A minibinder against an HMA domain-containing protein from Chlamydomonadales

Target sequence: MMRAGADGAEVKISIEGMMCDGCSSRIEKVLKGMESVKNVNVSLEGKVATIQLAKEAAGSPEAVAAAAALVDTINSIGFDAKLSQ

Starting binder, 92 residues: MKEKAVKSIMEMVDKIENEKDAEEAHREFDRLVRANPGADAEELHDAFHDAAMNFIRRVKRERARGNEEGIREARAEGKEKMKEVLREFLKS

Here is the predicted structure of the unmutated complex.
Amino acid sequence: MMRAGADGAEVKISIEGMMCDGCSSRIEKVLKGMESVKNVNVSLEGKVATIQLAKEAAGSPEAVAAAAALVDTINSIGFDAKLSQ
Amino acid sequence: MKEKAVKSIMEMVDKIENEKDAEEAHREFDRLVRANPGADAEELHDAFHDAAMNFIRRVKRERARGNEEGIREARAEGKEKMKEVLREFLKS
Repeated sequence: MMRAGADGAEVKISIEGMMCDGCSSRIEKVLKGMESVKNVNVSLEGKVATIQLAKEAAGSPEAVAAAAALVDTINSIGFDAKLSQ
Repeated sequence: MKEKAVKSIMEMVDKIENEKDAEEAHREFDRLVRANPGADAEELHDAFHDAAMNFIRRVKRERARGNEEGIREARAEGKEKMKEVLREFLKS
């Protein structure tokens, strides 16, 4: 099975305020609903979300904007998020 | 079973002093909400989370400022907000 190839940038976000499985599940659900998001891994213990963008190339203005939107979204639902490396 | 669990978490909330205590209370409430799924389960979880997070943010801020009165106020307000959510859960 052939698939169109290039994935977008990978974004790592540090998140304070994840206290329980309900917290990490909420973040995962909300981020998965965003158009730019291909895949999400949320680590409660690691306090980090790792997001695979669908199309936005690393270093592009689109990837920068998408990363900012992810951080804003997590903050809007009650956490303290910032980009990490 | 629900009433006994709520009472237990109320006691945890009454004993909150720091961020860790609030986190533990929230974890126990999350466990209780997931064991009792209802139309309002996610909403109540989120409300408790917000109350705990507001407390945590205020305590960290007041501690950095050396404001003992502010810490005591943060505890009182945080406990009341968390109890409000617990009372709503008990009614549901």

The site centers on a target loop bearing Gly17, Met19 and Cys20, and on the helix that follows it, with Asp21, Gly22, Cys23, Arg26 and Lys29. Alongside runs a second stretch, from Ile77 to Asp80. The binder has four helices and meets this surface with the second and third. All structures and outcomes here come from a computational model and have not been checked by experiment.

At the start, the binder's Glu23, His26, Ala52, Met53 and Ile56 surround target Met19, while its Arg27, Asp30 and His45 lie against target Cys20. Binder His49 rests on target Cys23 and Phe79. Binder Glu42, Asp46 and Arg57 form salt bridges with target Lys29, Arg26 and Asp80, respectively. Every mutation is in the binder, and each candidate is made from and compared with the parent, meaning the best design up to that point.

1. Lys15 changes to Arg, Gly38 to Ser, Glu42 to Asp and Leu90 to Ala, and predicted affinity rises. Only position 42, on helix 3, touches the target. Glu42 pairs with target Lys29 alone, whereas the shorter Asp keeps that salt bridge, adds one to target Arg26 and lies against that side chain. Binder His45 also trades its contact with target Cys20 for one with Arg26. A carboxylate shared between two positive groups is a plausible source of the gain, though the other three mutations may contribute. All four are carried forward.

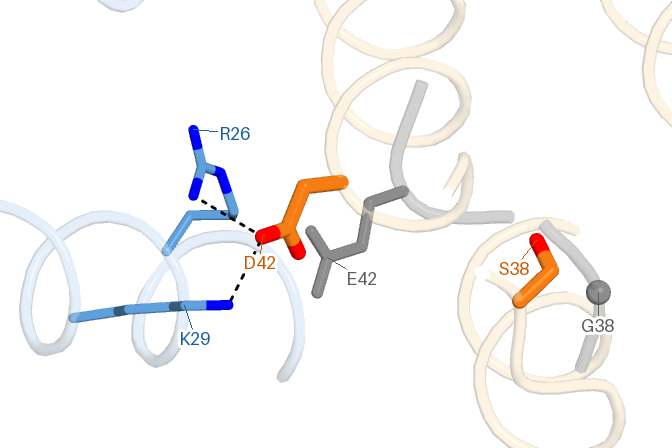
Glu42 to Asp and Gly38 to Ser with target Arg26 and Lys29, showing old side chains in gray, new ones in orange and target residues in blue. Dashes in these pictures mark polar contacts in a single prediction; only those that persist from model to model count as bonds in the text.

2. With Asp30 to Ser and His49 to Gln, predicted binding is sharply reduced. In the parent, Asp30 on helix 2 sits against target Cys20 and hydrogen-bonds to the backbone of Gly22. His49 on helix 3 bonds to the backbone of target Gly78 and rests on Gly78 and Phe79. The model cannot place the candidate reliably, so its contacts are unknown. Ser is shorter than Asp and uncharged, and may fail to hold the backbone at the start of the target helix, but this pair does not separate the two mutations.

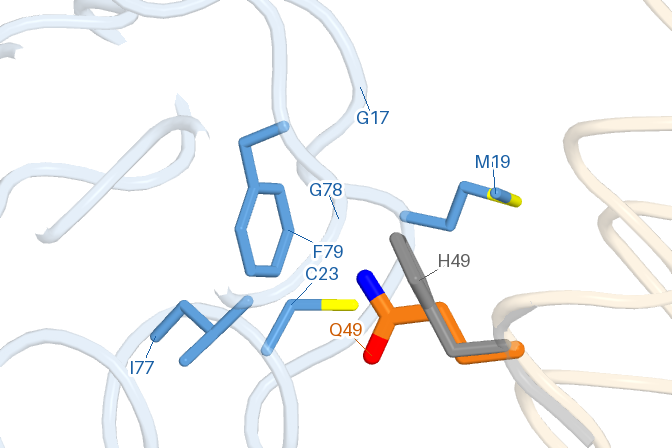
His49 to Gln, laid onto the parent's pose, with target Gly17, Met19, Cys23 and Ile77 to Phe79.

3. Asp42 to Arg together with Arg57 to Phe is strongly disfavored by the calculation. No dependable pose emerges. Arg42 would bring a positive charge up to target Arg26 and Lys29, where the parent offers a negative one, and Phe57 cannot form a salt bridge with target Asp80. Charge pairing is thus disrupted at both ends of the helix 3 interface, and either change could account for the loss.

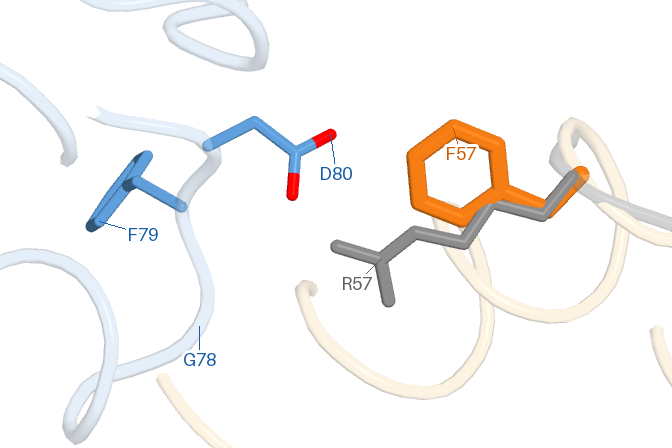
Arg57 to Phe, laid onto the parent's pose, with target Gly78, Phe79 and Asp80.

4. The combination of Asp30 to Met, Asp42 to Gln, His49 to Lys and Met53 to Gln is predicted to be very damaging. The binding mode becomes uncertain. Met30 lacks a polar group for the backbone of target Gly22, and Gln42 has no charge to offer target Arg26 and Lys29. Lys49 replaces the ring lying on target Phe79 with a flexible, charged chain, and Gln53 puts an amide where Met covers target Gly17 and Met19. The damage cannot be assigned to any one of them.

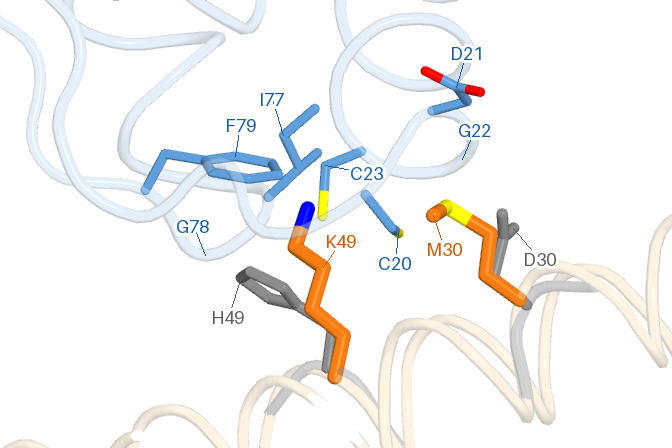
Asp30 to Met and His49 to Lys, laid onto the parent's pose, with target Cys20 to Cys23 and Ile77 to Phe79.

5. His26 becomes Thr, Arg27 becomes Ala, Ile56 becomes Leu and Arg57 becomes Asp, and predicted affinity falls steeply. The parent's His26 spans target Met19, Cys20 and Cys23, with binder Arg27 adding to the cover of Cys20 and binder Ile56 to that of Met19. The candidate has no well-defined pose, but the smaller Thr and Ala would probably leave this loop less enclosed. Asp57 would also face the like charge of target Asp80.

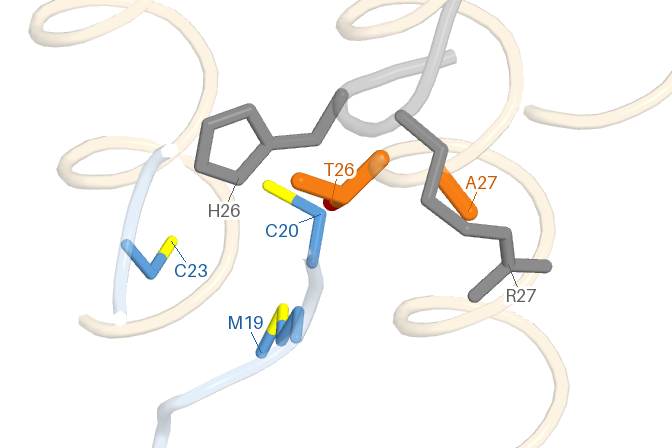
His26 to Thr and Arg27 to Ala with target Met19, Cys20 and Cys23.

6. The calculation heavily disfavors His45 to Gln paired with Met53 to Phe. His45, on helix 3, lies along target Gly22, Cys23 and Arg26 and hydrogen-bonds to the backbone of Cys23. Gln can make hydrogen bonds but lacks the flat ring. Phe53 stays hydrophobic, yet may be too broad and rigid for the space Met occupies over target Gly17 and Met19. These are inferences from the parent, since the candidate does not dock convincingly.

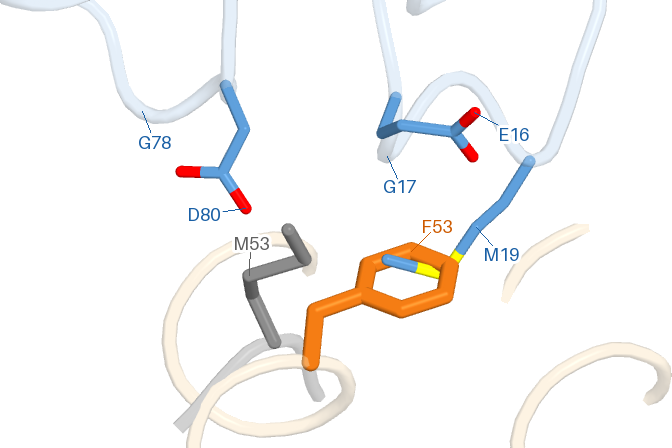
Met53 to Phe, laid onto the parent's pose, with target Glu16, Gly17, Met19, Gly78 and Asp80.

7. Glu23 changes to Gln, Asp30 to Asn, Arg34 to Gln and Ala52 to Leu, and predicted binding is greatly reduced. Again the model finds no trustworthy pose. In the parent, Glu23 rests on target Met19 and Ala52 just grazes it, so Leu52 could crowd that side chain. Arg34 only brushes target Asp21 and Gly22. Asn30 keeps the size of Asp but drops its charge, which may matter because backbone NH groups at the start of a helix suit a carboxylate. The parent stays as it is.

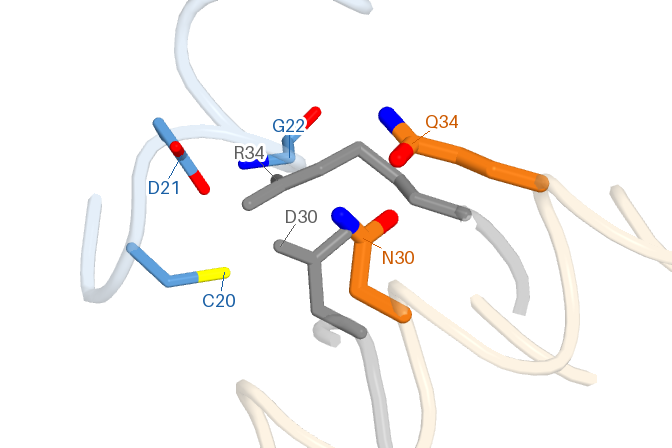
Asp30 to Asn and Arg34 to Gln with target Cys20, Asp21 and Gly22.

8. Leu44 to His with Lys60 to Arg is favored by the calculation. Both positions are on helix 3, and neither has a lasting contact with the target before or after, so the contacts do not explain the gain. This candidate becomes the parent.

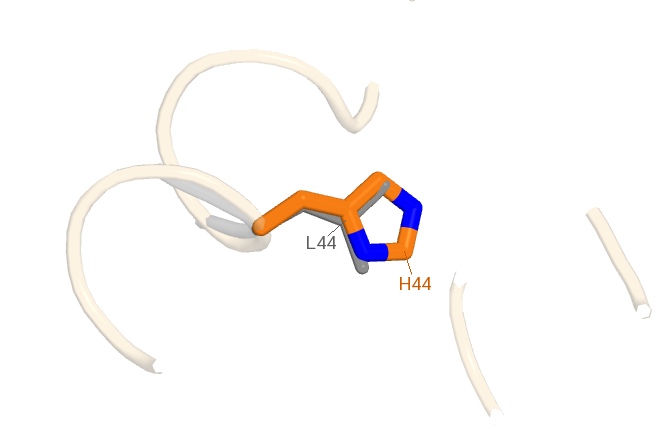
Leu44 to His, with no target residue near enough to be drawn.

9. Ile9 changes to Val and the binder's own Gly78 to Ala, and predicted binding is improved. These positions, on helices 1 and 4, stay clear of the target, although binder Met53 regains a contact with target Asp80 that it has in the starting design. Ala suits a helix better than Gly and may steady the fold, but its effect is not separated from that of Val9. Both are kept.

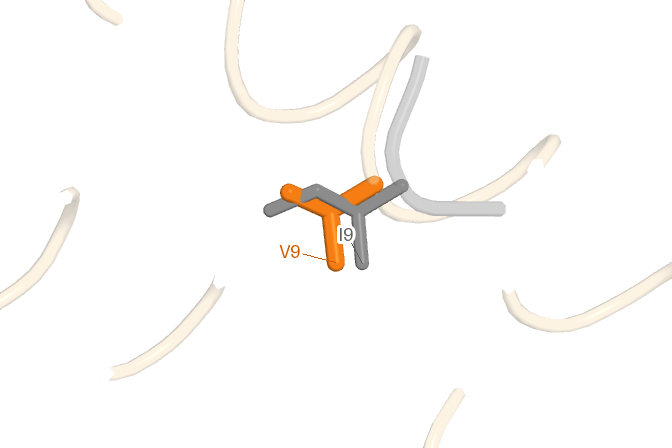
Ile9 to Val, with no target residue near enough to be drawn.

10. Taken together, Glu23 to Arg, Arg34 to Phe, His49 to Gln and Asp50 to Met are predicted to be tolerated, with no clear gain or loss. Arg23 still lies on target Met19, while Phe34 gives up a faint contact with target Asp21. Gln49 preserves the contacts of His with target Gly78 and Phe79 and adds a hydrogen bond to the backbone of Gly17. Met50 settles onto target Ile77 and Gly78, which Asp scarcely reaches.

Elsewhere, binder Asp42 gains packing with target Lys29, and binder Asp46 with target Arg26 and Ile77. Against this, binder His26 loses target Cys23, binder Arg27 loses target Cys20, and binder His45 loses its backbone hydrogen bond. The gains and losses may cancel, and the parent is retained. That Gln49 is accepted here points to Ser30 as the likelier problem in candidate 2, though the backgrounds differ.

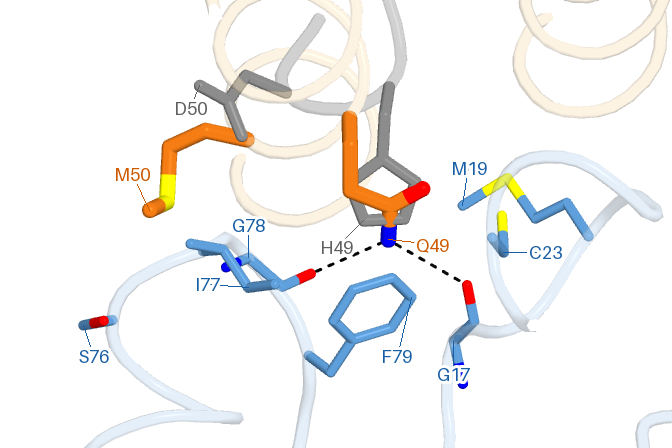
His49 to Gln and Asp50 to Met with target Gly17, Met19, Cys23 and Ser76 to Phe79.

11. His45 to Asn, Asp46 to Pro and Met53 to Glu bring a large fall in predicted affinity. The model cannot settle on a complex. Asn45 may be too small to match the contacts of His along the target helix. Pro46 removes a salt bridge to target Arg26 and probably distorts helix 3, while Glu53 would put a negative charge beside target Asp80 and the nonpolar Met19.

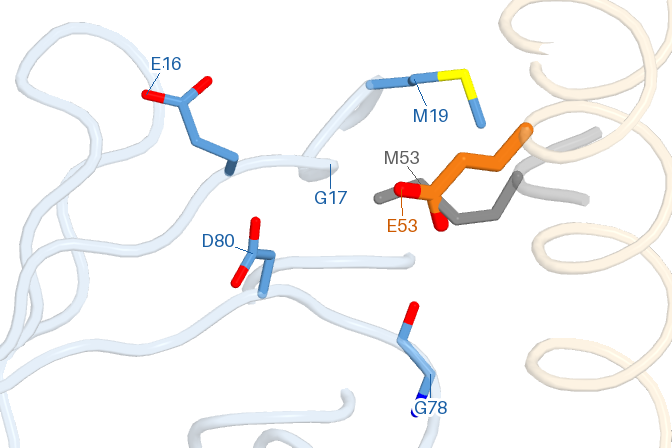
Met53 to Glu with target Glu16, Gly17, Met19, Gly78 and Asp80.

12. When Arg27 changes to Phe and Met53 to Asn, predicted binding is severely reduced. No reliable pose remains. Phe27 puts a rigid ring where a flexible chain meets target Cys20, and the short, polar Asn53 is unlikely to span target Gly17, Met19 and Asp80. Candidates with Gln, Phe, Glu or Asn at position 53 all fare badly, which suggests that both the length and the nonpolar flexibility of Met matter, although each carries other mutations.

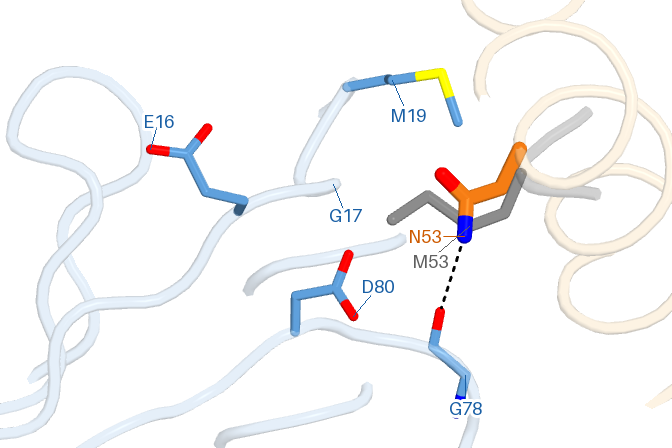
Met53 to Asn with target Glu16, Gly17, Met19, Gly78 and Asp80.

13. The set of Met1 to Ser, Glu3 to Arg and Val33 to Leu is predicted to be advantageous. The first two are at the binder's N-terminus and the third is on helix 2, and none makes steady contact with the target. Leu is a better helix former than Val and could support the stretch bearing binder Asp30 and Arg34, but the contacts themselves give no explanation. All three pass into the new parent.

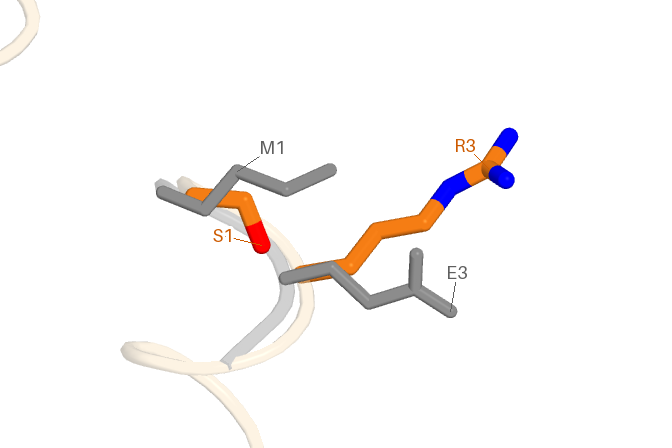
Met1 to Ser and Glu3 to Arg, with no target residue near enough to be drawn.

14. Arg34 changes to Lys, Asn54 to Asp and Glu80 to Arg, and predicted binding is essentially unchanged. In this parent, Arg34 lies against target Asp21 and hydrogen-bonds to its backbone, whereas Lys only skims target Asp21 and Gly22. Binder positions 54 and 80 make no regular contact. The bond from Arg34 therefore looks dispensable, unless the other mutations compensate. The candidate is not carried forward.

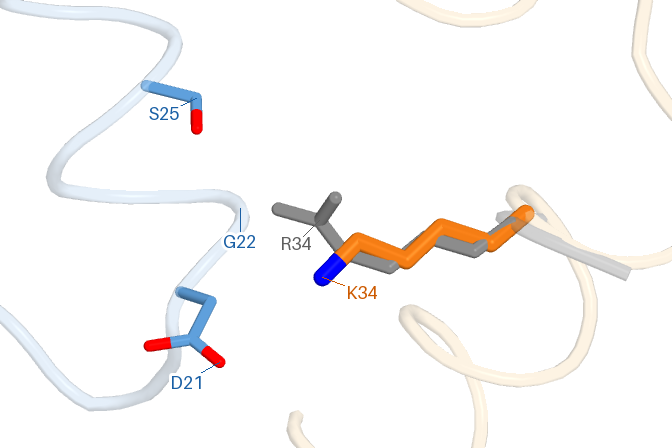
Arg34 to Lys with target Asp21, Gly22 and Ser25.

15. Lys4 to Arg and Ser8 to Arg leave predicted affinity about where it is. Both sit on helix 1, out of contact with the target, so the added positive charge has no evident partner there. The parent stands.

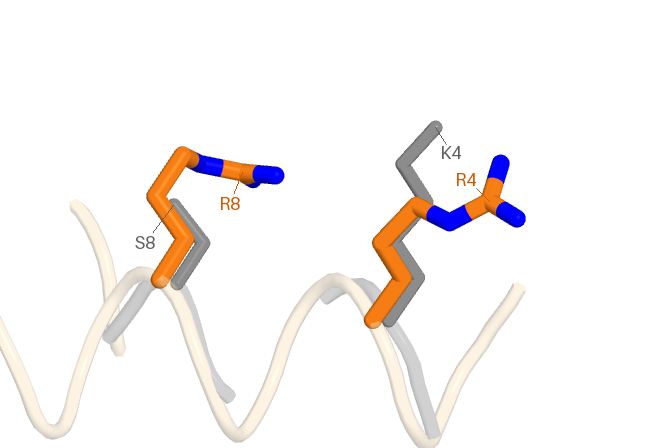
Lys4 to Arg and Ser8 to Arg, with no target residue near enough to be drawn.

16. With Glu23 to Lys, Arg27 to Tyr and Arg34 to Tyr, predicted affinity falls. Lys23 keeps the contact with target Met19, but Tyr27 makes only a glancing one with target Cys20, and Tyr34 loses target Asp21 altogether. Binder Asp42 picks up packing against target Lys29. Since candidates 10 and 14 absorb changes at positions 23 and 34, Tyr27 is a reasonable suspect, though the weakened contacts along helix 2 may simply add up. These mutations are dropped.

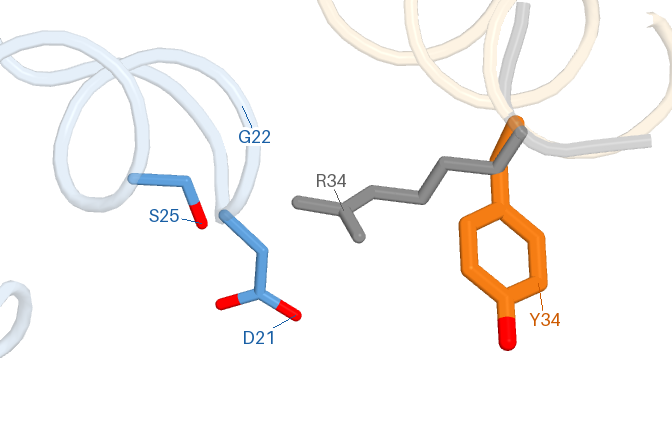
Arg34 to Tyr with target Asp21, Gly22 and Ser25.

The best design overall is candidate 13, which accumulates the mutations of candidates 1, 8, 9 and 13. The calculation favors it over the starting binder by a wide margin and models its interface with confidence.

Final sequence: SKRKAVKSVMEMVDRIENEKDAEEAHREFDRLLRANPSADADEHHDAFHDAAMNFIRRVRRERARGNEEGIREARAEAKEKMKEVLREFAKS

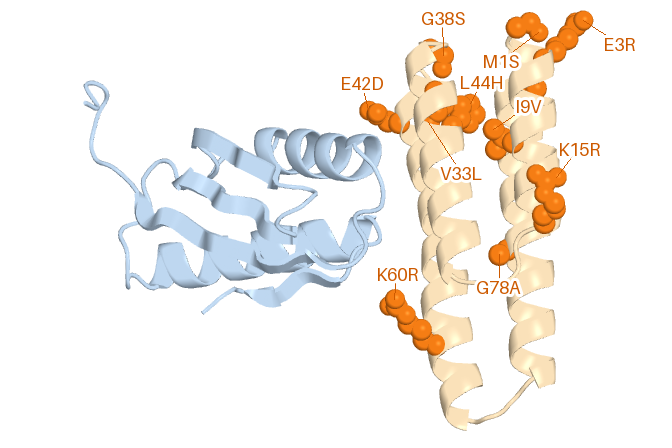
The final complex, with the target in pale blue, the binder in pale orange and side chains that differ from the start as orange spheres.

The predictions favor a binder that encloses target Met19 and the two nearby cysteines. The final design does this with Met53, Ile56, a small Ala52 and His26 around Met19, and with Arg27 against Cys20. It meets the target's backbone through Asp30 at Gly22, His45 at Cys23 and His49 at Gly78. Its charges complement the target's, with Asp42 and Asp46 facing Arg26, Asp42 also reaching Lys29, and Arg57 facing Asp80. Every candidate that replaces Asp30, His45, Met53 or Arg57 is strongly disfavored, though none tests these positions singly.

There appears to be more freedom at binder positions 23 and 34, and Gln49 with Met50 is accepted in one combination. The predictions argue against like charges opposite target Arg26, Lys29 or Asp80, small residues at binder positions 26 and 27, aromatic rings at 27 or 53, polar residues at 53, and proline within helix 3. Of the retained mutations only Asp42 touches the target, so the calculation favors preserving this interface while refining the helices that support it.